The starting design is an antibody Fv, a paired set of heavy-chain and light-chain variable domains, modelled against a helix-turn-helix domain-containing protein from Agathobaculum. All structures and outcomes here come from computed models of the interface, and none has been measured.

Target: MQEGLGVRLRRLRISQGLKQSSVAKSVGVKNGTISAYENGIRTPSFVTLTKLAEVYGVSVDYLIGNEYKNETVFSHLHGWQREFVVEVANLLIHKYDR

Starting design: VH: QVQLQQSGPGLVKPSGTLSLTCAVSGASITGGYVWSWVRQSPGRGLEWIGGIFGDGSTNYSPSLKSRVTMSVDQPKNQFSLHLTSVTAADTAVYYCARFQDNNDYWGQGTLVTVSS VL: DIQLTQSPSSLSVSVGDRVTITCRASQAEDSDSAWYQQKPGKAPKLLLYADDILYSGVPSRFSGSGSGTDFTLTISSLQPEDFATYYCQHDYDGLFFGGGTKVEIK

Residues are numbered sequentially along each chain, not by an antibody scheme. The Fv sits over the target loop running from Gly40 to Ser45. Heavy-chain Phe99, Gln100 and Asp101, in CDR-H3, lie along this loop and hydrogen-bond to its backbone, while heavy-chain Trp48 and light-chain Leu95 rest against target Ile41. To one side, CDR-H2 covers the target's N-terminal residues. Acidic side chains meet the target's positive charges: heavy-chain Asp101 and light-chain Asp91 pair with Arg42, and light-chain Asp32 and Asp51 with Lys30.

## Variant 1

For binding to the target, heavy-chain Tyr33Leu with heavy-chain Phe53Tyr is predicted to be beneficial. Residue 33, in CDR-H1, trades target Thr43 for Tyr68. In CDR-H2, the new tyrosine still lies against target Gly4 and Gly40, and it replaces packing on Leu5 and Gly6 with a hydrogen bond to the Gly6 backbone. Heavy-chain Gly32 also gains a backbone bond to target Leu5, although heavy-chain Val34 loses one to Thr43. Better anchoring of the target's first helix may explain the gain. Both edits enter the running best.

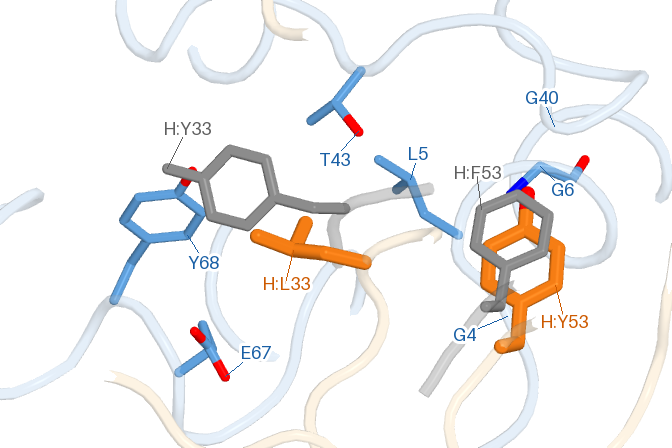
Heavy-chain Phe53Tyr and Tyr33Leu, with old side chains gray, new ones orange, and target residues including Gly6, Gly40, Thr43 and Tyr68 blue. Only one of the repeated predictions is pictured each time, with dashes for its possible hydrogen bonds; the text follows the consensus of the predictions, so the two can differ.

## Variant 2

Given heavy-chain Asn102Asp and light-chain Asp32Glu, the model expects greatly improved binding. Residue 102, in CDR-H3, goes from grazing target Ser45 to resting against it. In CDR-L1, Glu32 keeps the aspartate's hydrogen bond to target Thr33 and also reaches Val29 and Lys30, bonding to the Lys30 backbone. One extra methylene plausibly lets the same charge fit this loop better, though the edits' shares cannot be separated. Both are carried forward.

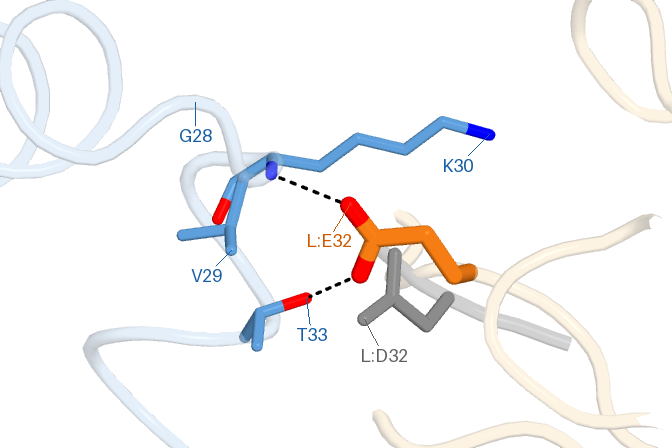
Light-chain Asp32Glu beside target Val29, Lys30 and Thr33, with the old binder laid onto the new pose.

## Variant 3

Heavy-chain Val34Thr with heavy-chain Tyr53Phe is expected to weaken the complex considerably. Thr34, in CDR-H1, stays against target Gly40 and adds a hydrogen bond to its backbone. Phe53 keeps the ring contacts but has no hydroxyl for target Gly6. Losing that bond may be costly, as may putting a polar group where valine sat. The running best is unchanged.

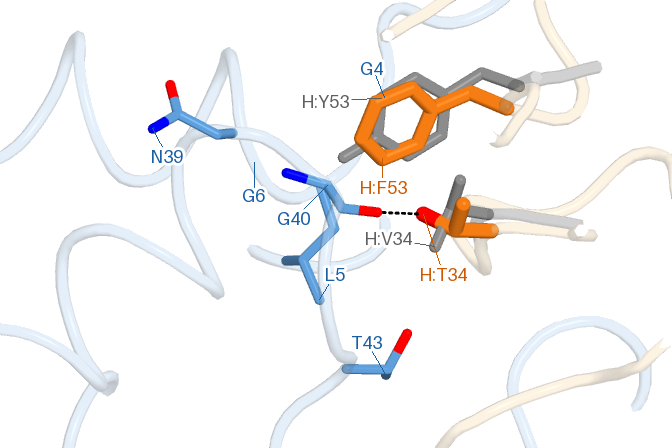
Heavy-chain Tyr53Phe and Val34Thr near target Gly4, Gly6 and Gly40, with the old binder laid onto the new pose.

## Variant 4

For predicted binding, heavy-chain Val34Tyr with heavy-chain Gly54Asp is very harmful. Val34 previously sat against target Gly40, and Gly54, in CDR-H2, only brushed Met1. The model now cannot place the binder reliably, so no new contacts can be read. Crowding is a possible cause, since both side chains grow. Neither edit is kept.

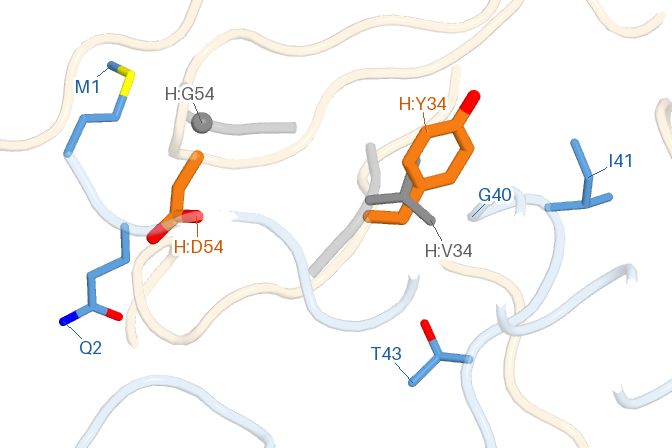
Heavy-chain Val34Tyr and Gly54Asp, with target Met1, Gly40 and Ile41.

## Variant 5

With heavy-chain Gly32Asp and light-chain Gly94Asp, the model expects sharply diminished binding. Heavy-chain residue 32 gives up its backbone bond to target Leu5 and lands against Ile64, a hydrophobic neighbor ill suited to a carboxylate. Light-chain residue 94, in CDR-L3, remains at the fringe of target Ile41. The pose shifts, and heavy-chain Asp102 leaves target Ser45. The variant is dropped.

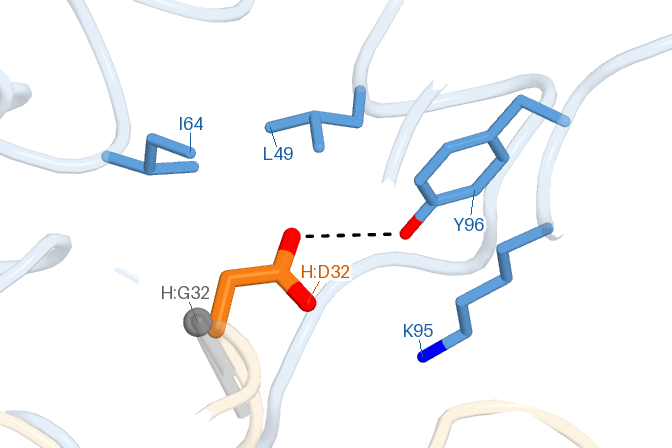
Heavy-chain Gly32Asp near target Leu49 and Ile64, with the old binder laid onto the new pose.

## Variant 6

Heavy-chain Asn103Gly with light-chain Glu32Ser is expected to weaken the complex. Residue 103 has no stable contact in either form. Ser32 still bonds to target Thr33 but no longer reaches Val29 or Lys30. This supports the idea that length matters here, although a glycine could also loosen CDR-H3. The running best stands.

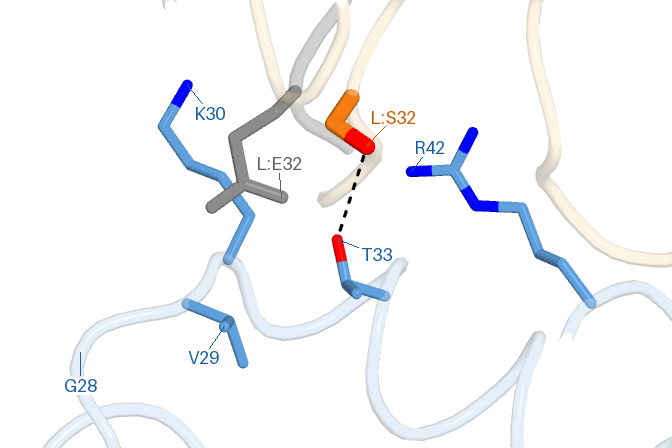
Light-chain Glu32Ser, with target Val29, Lys30 and Thr33.

## Variant 7

Heavy-chain Gly32Phe with light-chain Glu29Ile is predicted to be very harmful to binding. The phenylalanine settles among target Leu5, Thr43, Leu49 and Ile64, a chemically sensible setting, but the backbone bond to Leu5 disappears. Light-chain residue 29 makes no lasting contact before or after. The contacts do not readily explain so large a fall, and neither edit is kept.

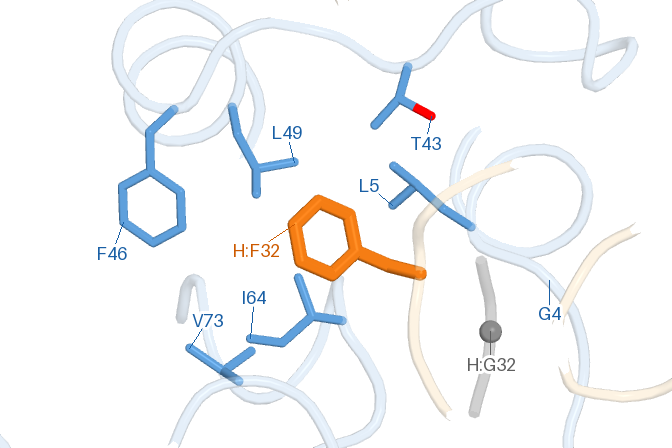
Heavy-chain Gly32Phe among target Leu5, Thr43, Leu49 and Ile64.

## Variant 8

Given heavy-chain Ser28Lys and Gly31Pro, both in CDR-H1, the model expects much poorer binding. Ser28 was hydrogen-bonded to target Glu67, and lysine finds no steady partner despite its complementary charge. Pro31 only skims the target, as glycine did. Heavy-chain Gly32 loses its bond to target Leu5, and heavy-chain Asp101 its salt bridge to Arg42. Proline's restricted backbone may be reshaping the loop. The variant is set aside.

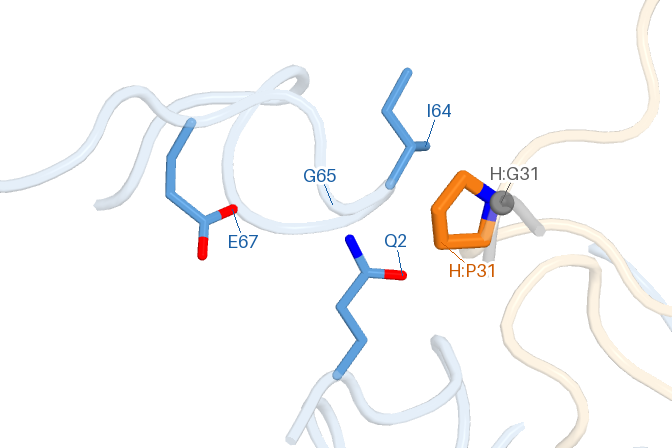
Heavy-chain Gly31Pro, with target Gln2, Ile64, Gly65 and Glu67.

## Variant 9

Heavy-chain Gly31Ala with heavy-chain Ser36Thr is expected to leave the complex about as strong as before. Ala31 moves from the edge of target Gln2 to touch Glu67 and Tyr68, while residue 36 stays clear of the target. These small additions seem tolerated, but the extra contact brings no evident benefit. The running best remains.

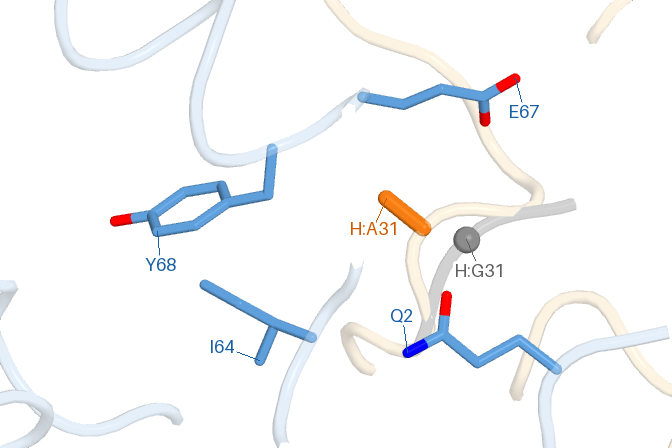
Heavy-chain Gly31Ala, with target Gln2, Glu67 and Tyr68.

## Variant 10

For binding to the target, heavy-chain Phe99Val with heavy-chain Asp104Leu is predicted to be harmful. Val99 preserves the backbone bond to target Thr43 but loses the ring's packing on Arg42. Leu104 removes a negative charge from the fringe of that arginine. Light-chain Gln89 also loses its hydrogen bond to Arg42, and a new salt bridge from light-chain Glu32 apparently does not compensate. Neither edit is retained.

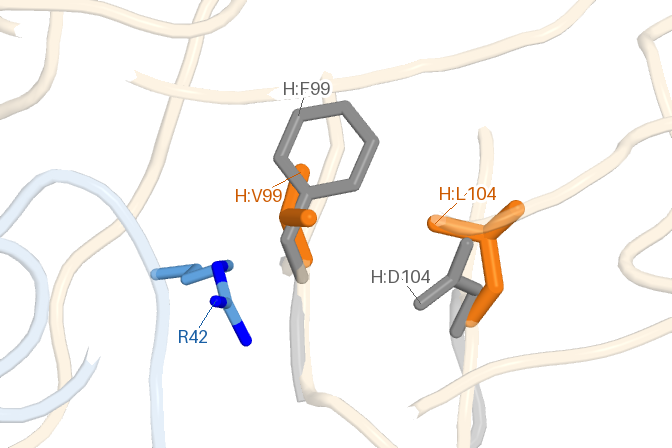
Heavy-chain Phe99Val and Asp104Leu around target Arg42.

## Variant 11

Given heavy-chain Ser36Val and light-chain Ser56Gln, predicted binding is greatly diminished. Neither serine holds a steady contact with the target. Val36 comes just within reach of target Ile41, and Gln56, in CDR-L2, finds no partner. The contacts leave this result unexplained, particularly as the similarly shaped threonine appeared tolerated at heavy-chain position 36. The running best stays.

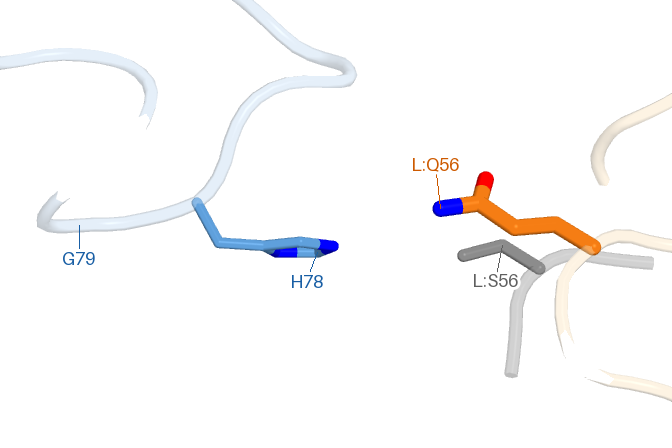
Light-chain Ser56Gln, with target His78 and Gly79.

## Variant 12

Heavy-chain Gly31Ser, Gly32Phe and Leu33Tyr, together with light-chain Asp30Glu, are expected to strengthen the complex. Where glycine hardly touched the target, Ser31 bonds to the Gln2 backbone and uses its own backbone to bond to Leu5 and Arg8. Phe32 nestles among target Leu5, Thr43, Phe46, Leu49 and Ile64, and its backbone bonds to Thr43. Tyr33, the starting residue restored, keeps target Thr43 and lets go of Tyr68. Light-chain residue 30 loosens its contact with target Lys30.

The same phenylalanine appeared in variant 7 with a very different outcome. Here Ser31 takes over the Leu5 backbone bond that Gly32 supplied, which may let the ring be buried without that sacrifice. The other edits differ too, so this remains an inference. All four join the running best.

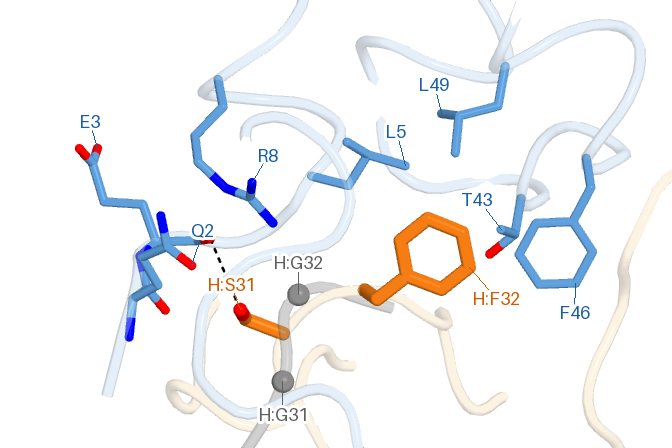
Heavy-chain Gly32Phe and Gly31Ser, with target Gln2, Leu5, Arg8, Thr43, Phe46 and Leu49.

## Variant 13

Heavy-chain Phe32Tyr with heavy-chain Asp102Glu is predicted to harm binding. Tyr32 keeps the same packing partners and gains a hydrogen bond to the target Pro44 backbone, but its backbone bond to Thr43 is gone. Glu102 touches target Ser45 as aspartate did. Burying a hydroxyl in a largely nonpolar pocket may cost more than its bond repays, though the longer acid could also be responsible. The variant is discarded.

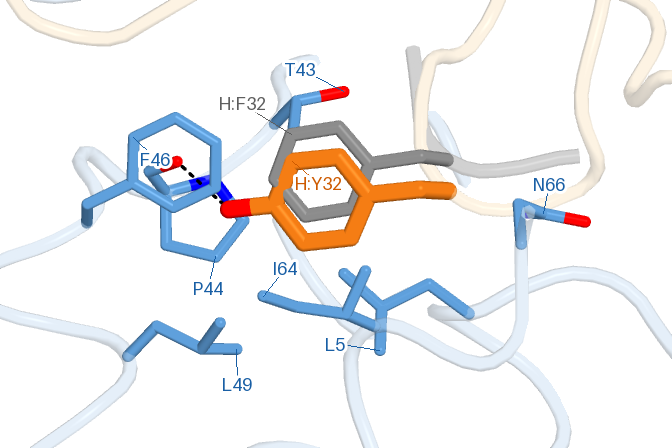
Heavy-chain Phe32Tyr, with target Leu5, Thr43, Pro44, Phe46, Leu49 and Ile64.

## Variant 14

With light-chain Tyr49Asp and Asp91Tyr, the model expects far weaker binding. Framework residue 49 makes no stable target contact either way. In CDR-L3, Tyr91 adds packing on target Ile41 but replaces the salt bridge to Arg42 with a hydrogen bond. The lost charge pairing is a likely cause, although the framework edit could act indirectly. Neither is carried forward.

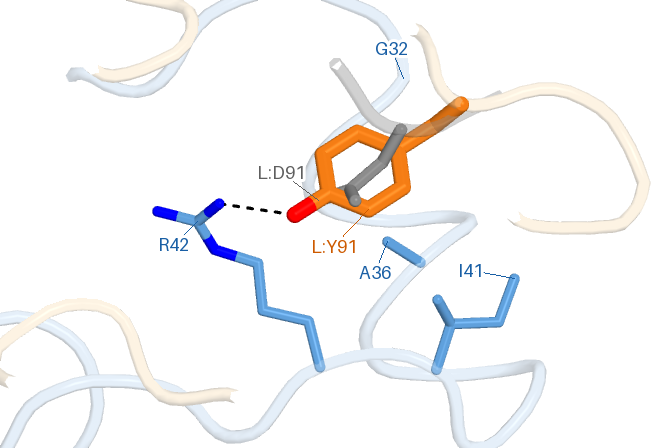
Light-chain Asp91Tyr, with target Ala36, Ile41 and Arg42.

## Variant 15

Heavy-chain Val34Leu with heavy-chain Asp101Leu is expected to weaken the complex severely. Val34 lay against target Gly40 and Arg42, while Asp101 hydrogen-bonded to Tyr37 and the backbones of Thr43 and Ser45. No trustworthy pose emerges for the variant. Leucine cannot reproduce the carboxylate's bonds, and at position 34 it may be too bulky. The running best holds.

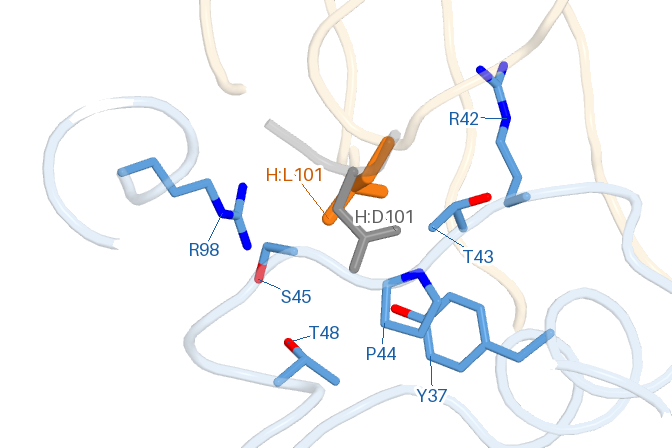
Heavy-chain Asp101Leu, with target Tyr37, Arg42, Thr43, Pro44 and Ser45.

## Variant 16

For predicted binding, heavy-chain Phe32Leu with light-chain Ser31Ala is essentially inconsequential. Leu32 keeps the backbone bond to target Thr43 but packs only against Ile64. Light-chain Ala31 settles onto target Gly32, which serine only grazed, and light-chain Tyr92 gains contact with Gly32 and Ser35. Either the full aromatic packing is dispensable or the light-chain gains offset its loss. The running best is retained.

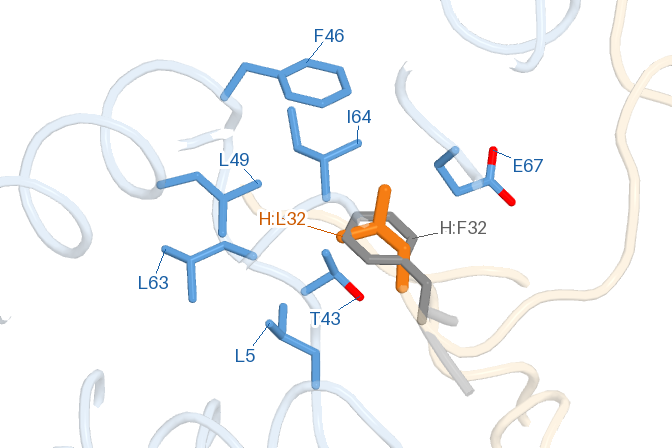
Heavy-chain Phe32Leu, with target Leu5, Thr43, Phe46, Leu49 and Ile64.

## Variant 17

Given heavy-chain Tyr53Gly and Gln100Asp, the model expects greatly diminished binding. Glycine gives up the tyrosine's packing on target Gly4, Leu5 and Gly40, along with its bond to Gly6. Gln100 lay along target Thr43 to Ser45 and bonded to the Pro44 backbone, whereas the shorter Asp100 makes only a backbone bond to Arg42. Either loss could account for the fall, and both edits are dropped.

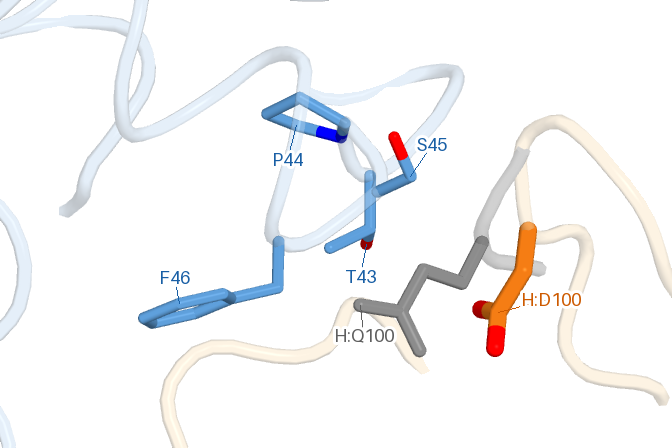
Heavy-chain Gln100Asp, with target Thr43, Pro44 and Ser45.

## Variant 18

Heavy-chain Ser31Lys with heavy-chain Gln100Phe is expected to weaken the complex substantially. Lys31 keeps the backbone bond to target Leu5 and touches Gly65, but loses the bonds to Gln2 and Arg8. Phe100 rests on target Thr43 and bonds to Arg42 through its backbone, yet has no amide to offer Pro44. Both sites seem to need polar groups of the right reach more than added bulk. Neither edit is kept.

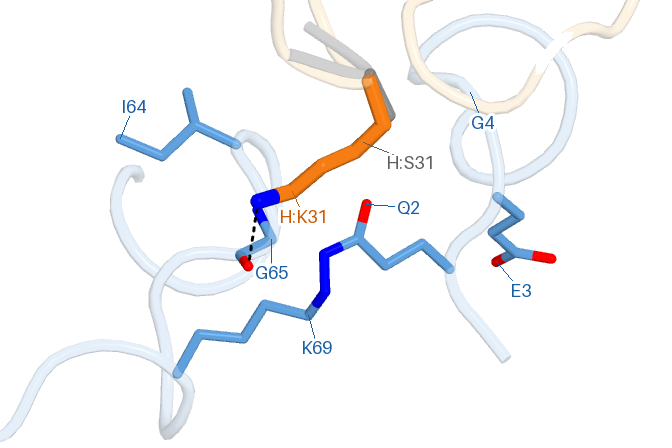
Heavy-chain Ser31Lys, with target Gln2, Ile64 and Gly65 and the old binder laid onto the new pose.

## The resulting design

The overall best is variant 12, with a confidently modelled interface and predicted binding far better than the start. It carries heavy-chain Gly31Ser, Gly32Phe, Phe53Tyr and Asn102Asp, plus light-chain Asp30Glu and Asp32Glu. Heavy-chain position 33 is back to tyrosine.

Final design: VH: QVQLQQSGPGLVKPSGTLSLTCAVSGASITSFYVWSWVRQSPGRGLEWIGGIYGDGSTNYSPSLKSRVTMSVDQPKNQFSLHLTSVTAADTAVYYCARFQDDNDYWGQGTLVTVSS VL: DIQLTQSPSSLSVSVGDRVTITCRASQAEESESAWYQQKPGKAPKLLLYADDILYSGVPSRFSGSGSGTDFTLTISSLQPEDFATYYCQHDYDGLFFGGGTKVEIK

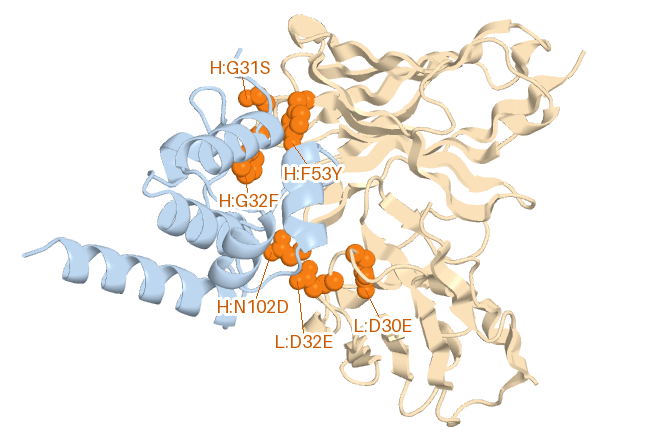
The whole final complex, with the target pale blue, the binder pale orange and side chains that differ from the start shown as orange spheres.

## What this target wants

Because edits always came in groups, these preferences are inferences. At the center, the predictions favor a binder that hydrogen-bonds along the target's Gly40 to Ser45 loop, with heavy-chain Gln100 and Asp101 supplying polar side chains, Asp102 beside Ser45 and a compact Val34 against Gly40. Target Arg42 appears best served by an acid at light-chain position 91, with heavy-chain Phe99 nearby, while Ile41 takes nonpolar cover from heavy-chain Trp48 and light-chain Leu95.

On one flank, the models favor heavy-chain Tyr53 and Ser31, whose hydroxyls can reach the target's N-terminal backbone. With Ser31 in place, they favor a nonpolar heavy-chain residue 32, phenylalanine or possibly leucine, facing the patch around target Ile64. On the other flank, they favor a long acid at light-chain position 32 reaching target Val29, Lys30 and Thr33, with light-chain Asp51 paired to Lys30.

The predictions weigh against charge or a hydroxyl at heavy-chain position 32, proline or lysine at 31, and bulk at 34. They also discourage trading the central polar side chains for hydrophobic ones, or assuming that residues away from the target are free to change.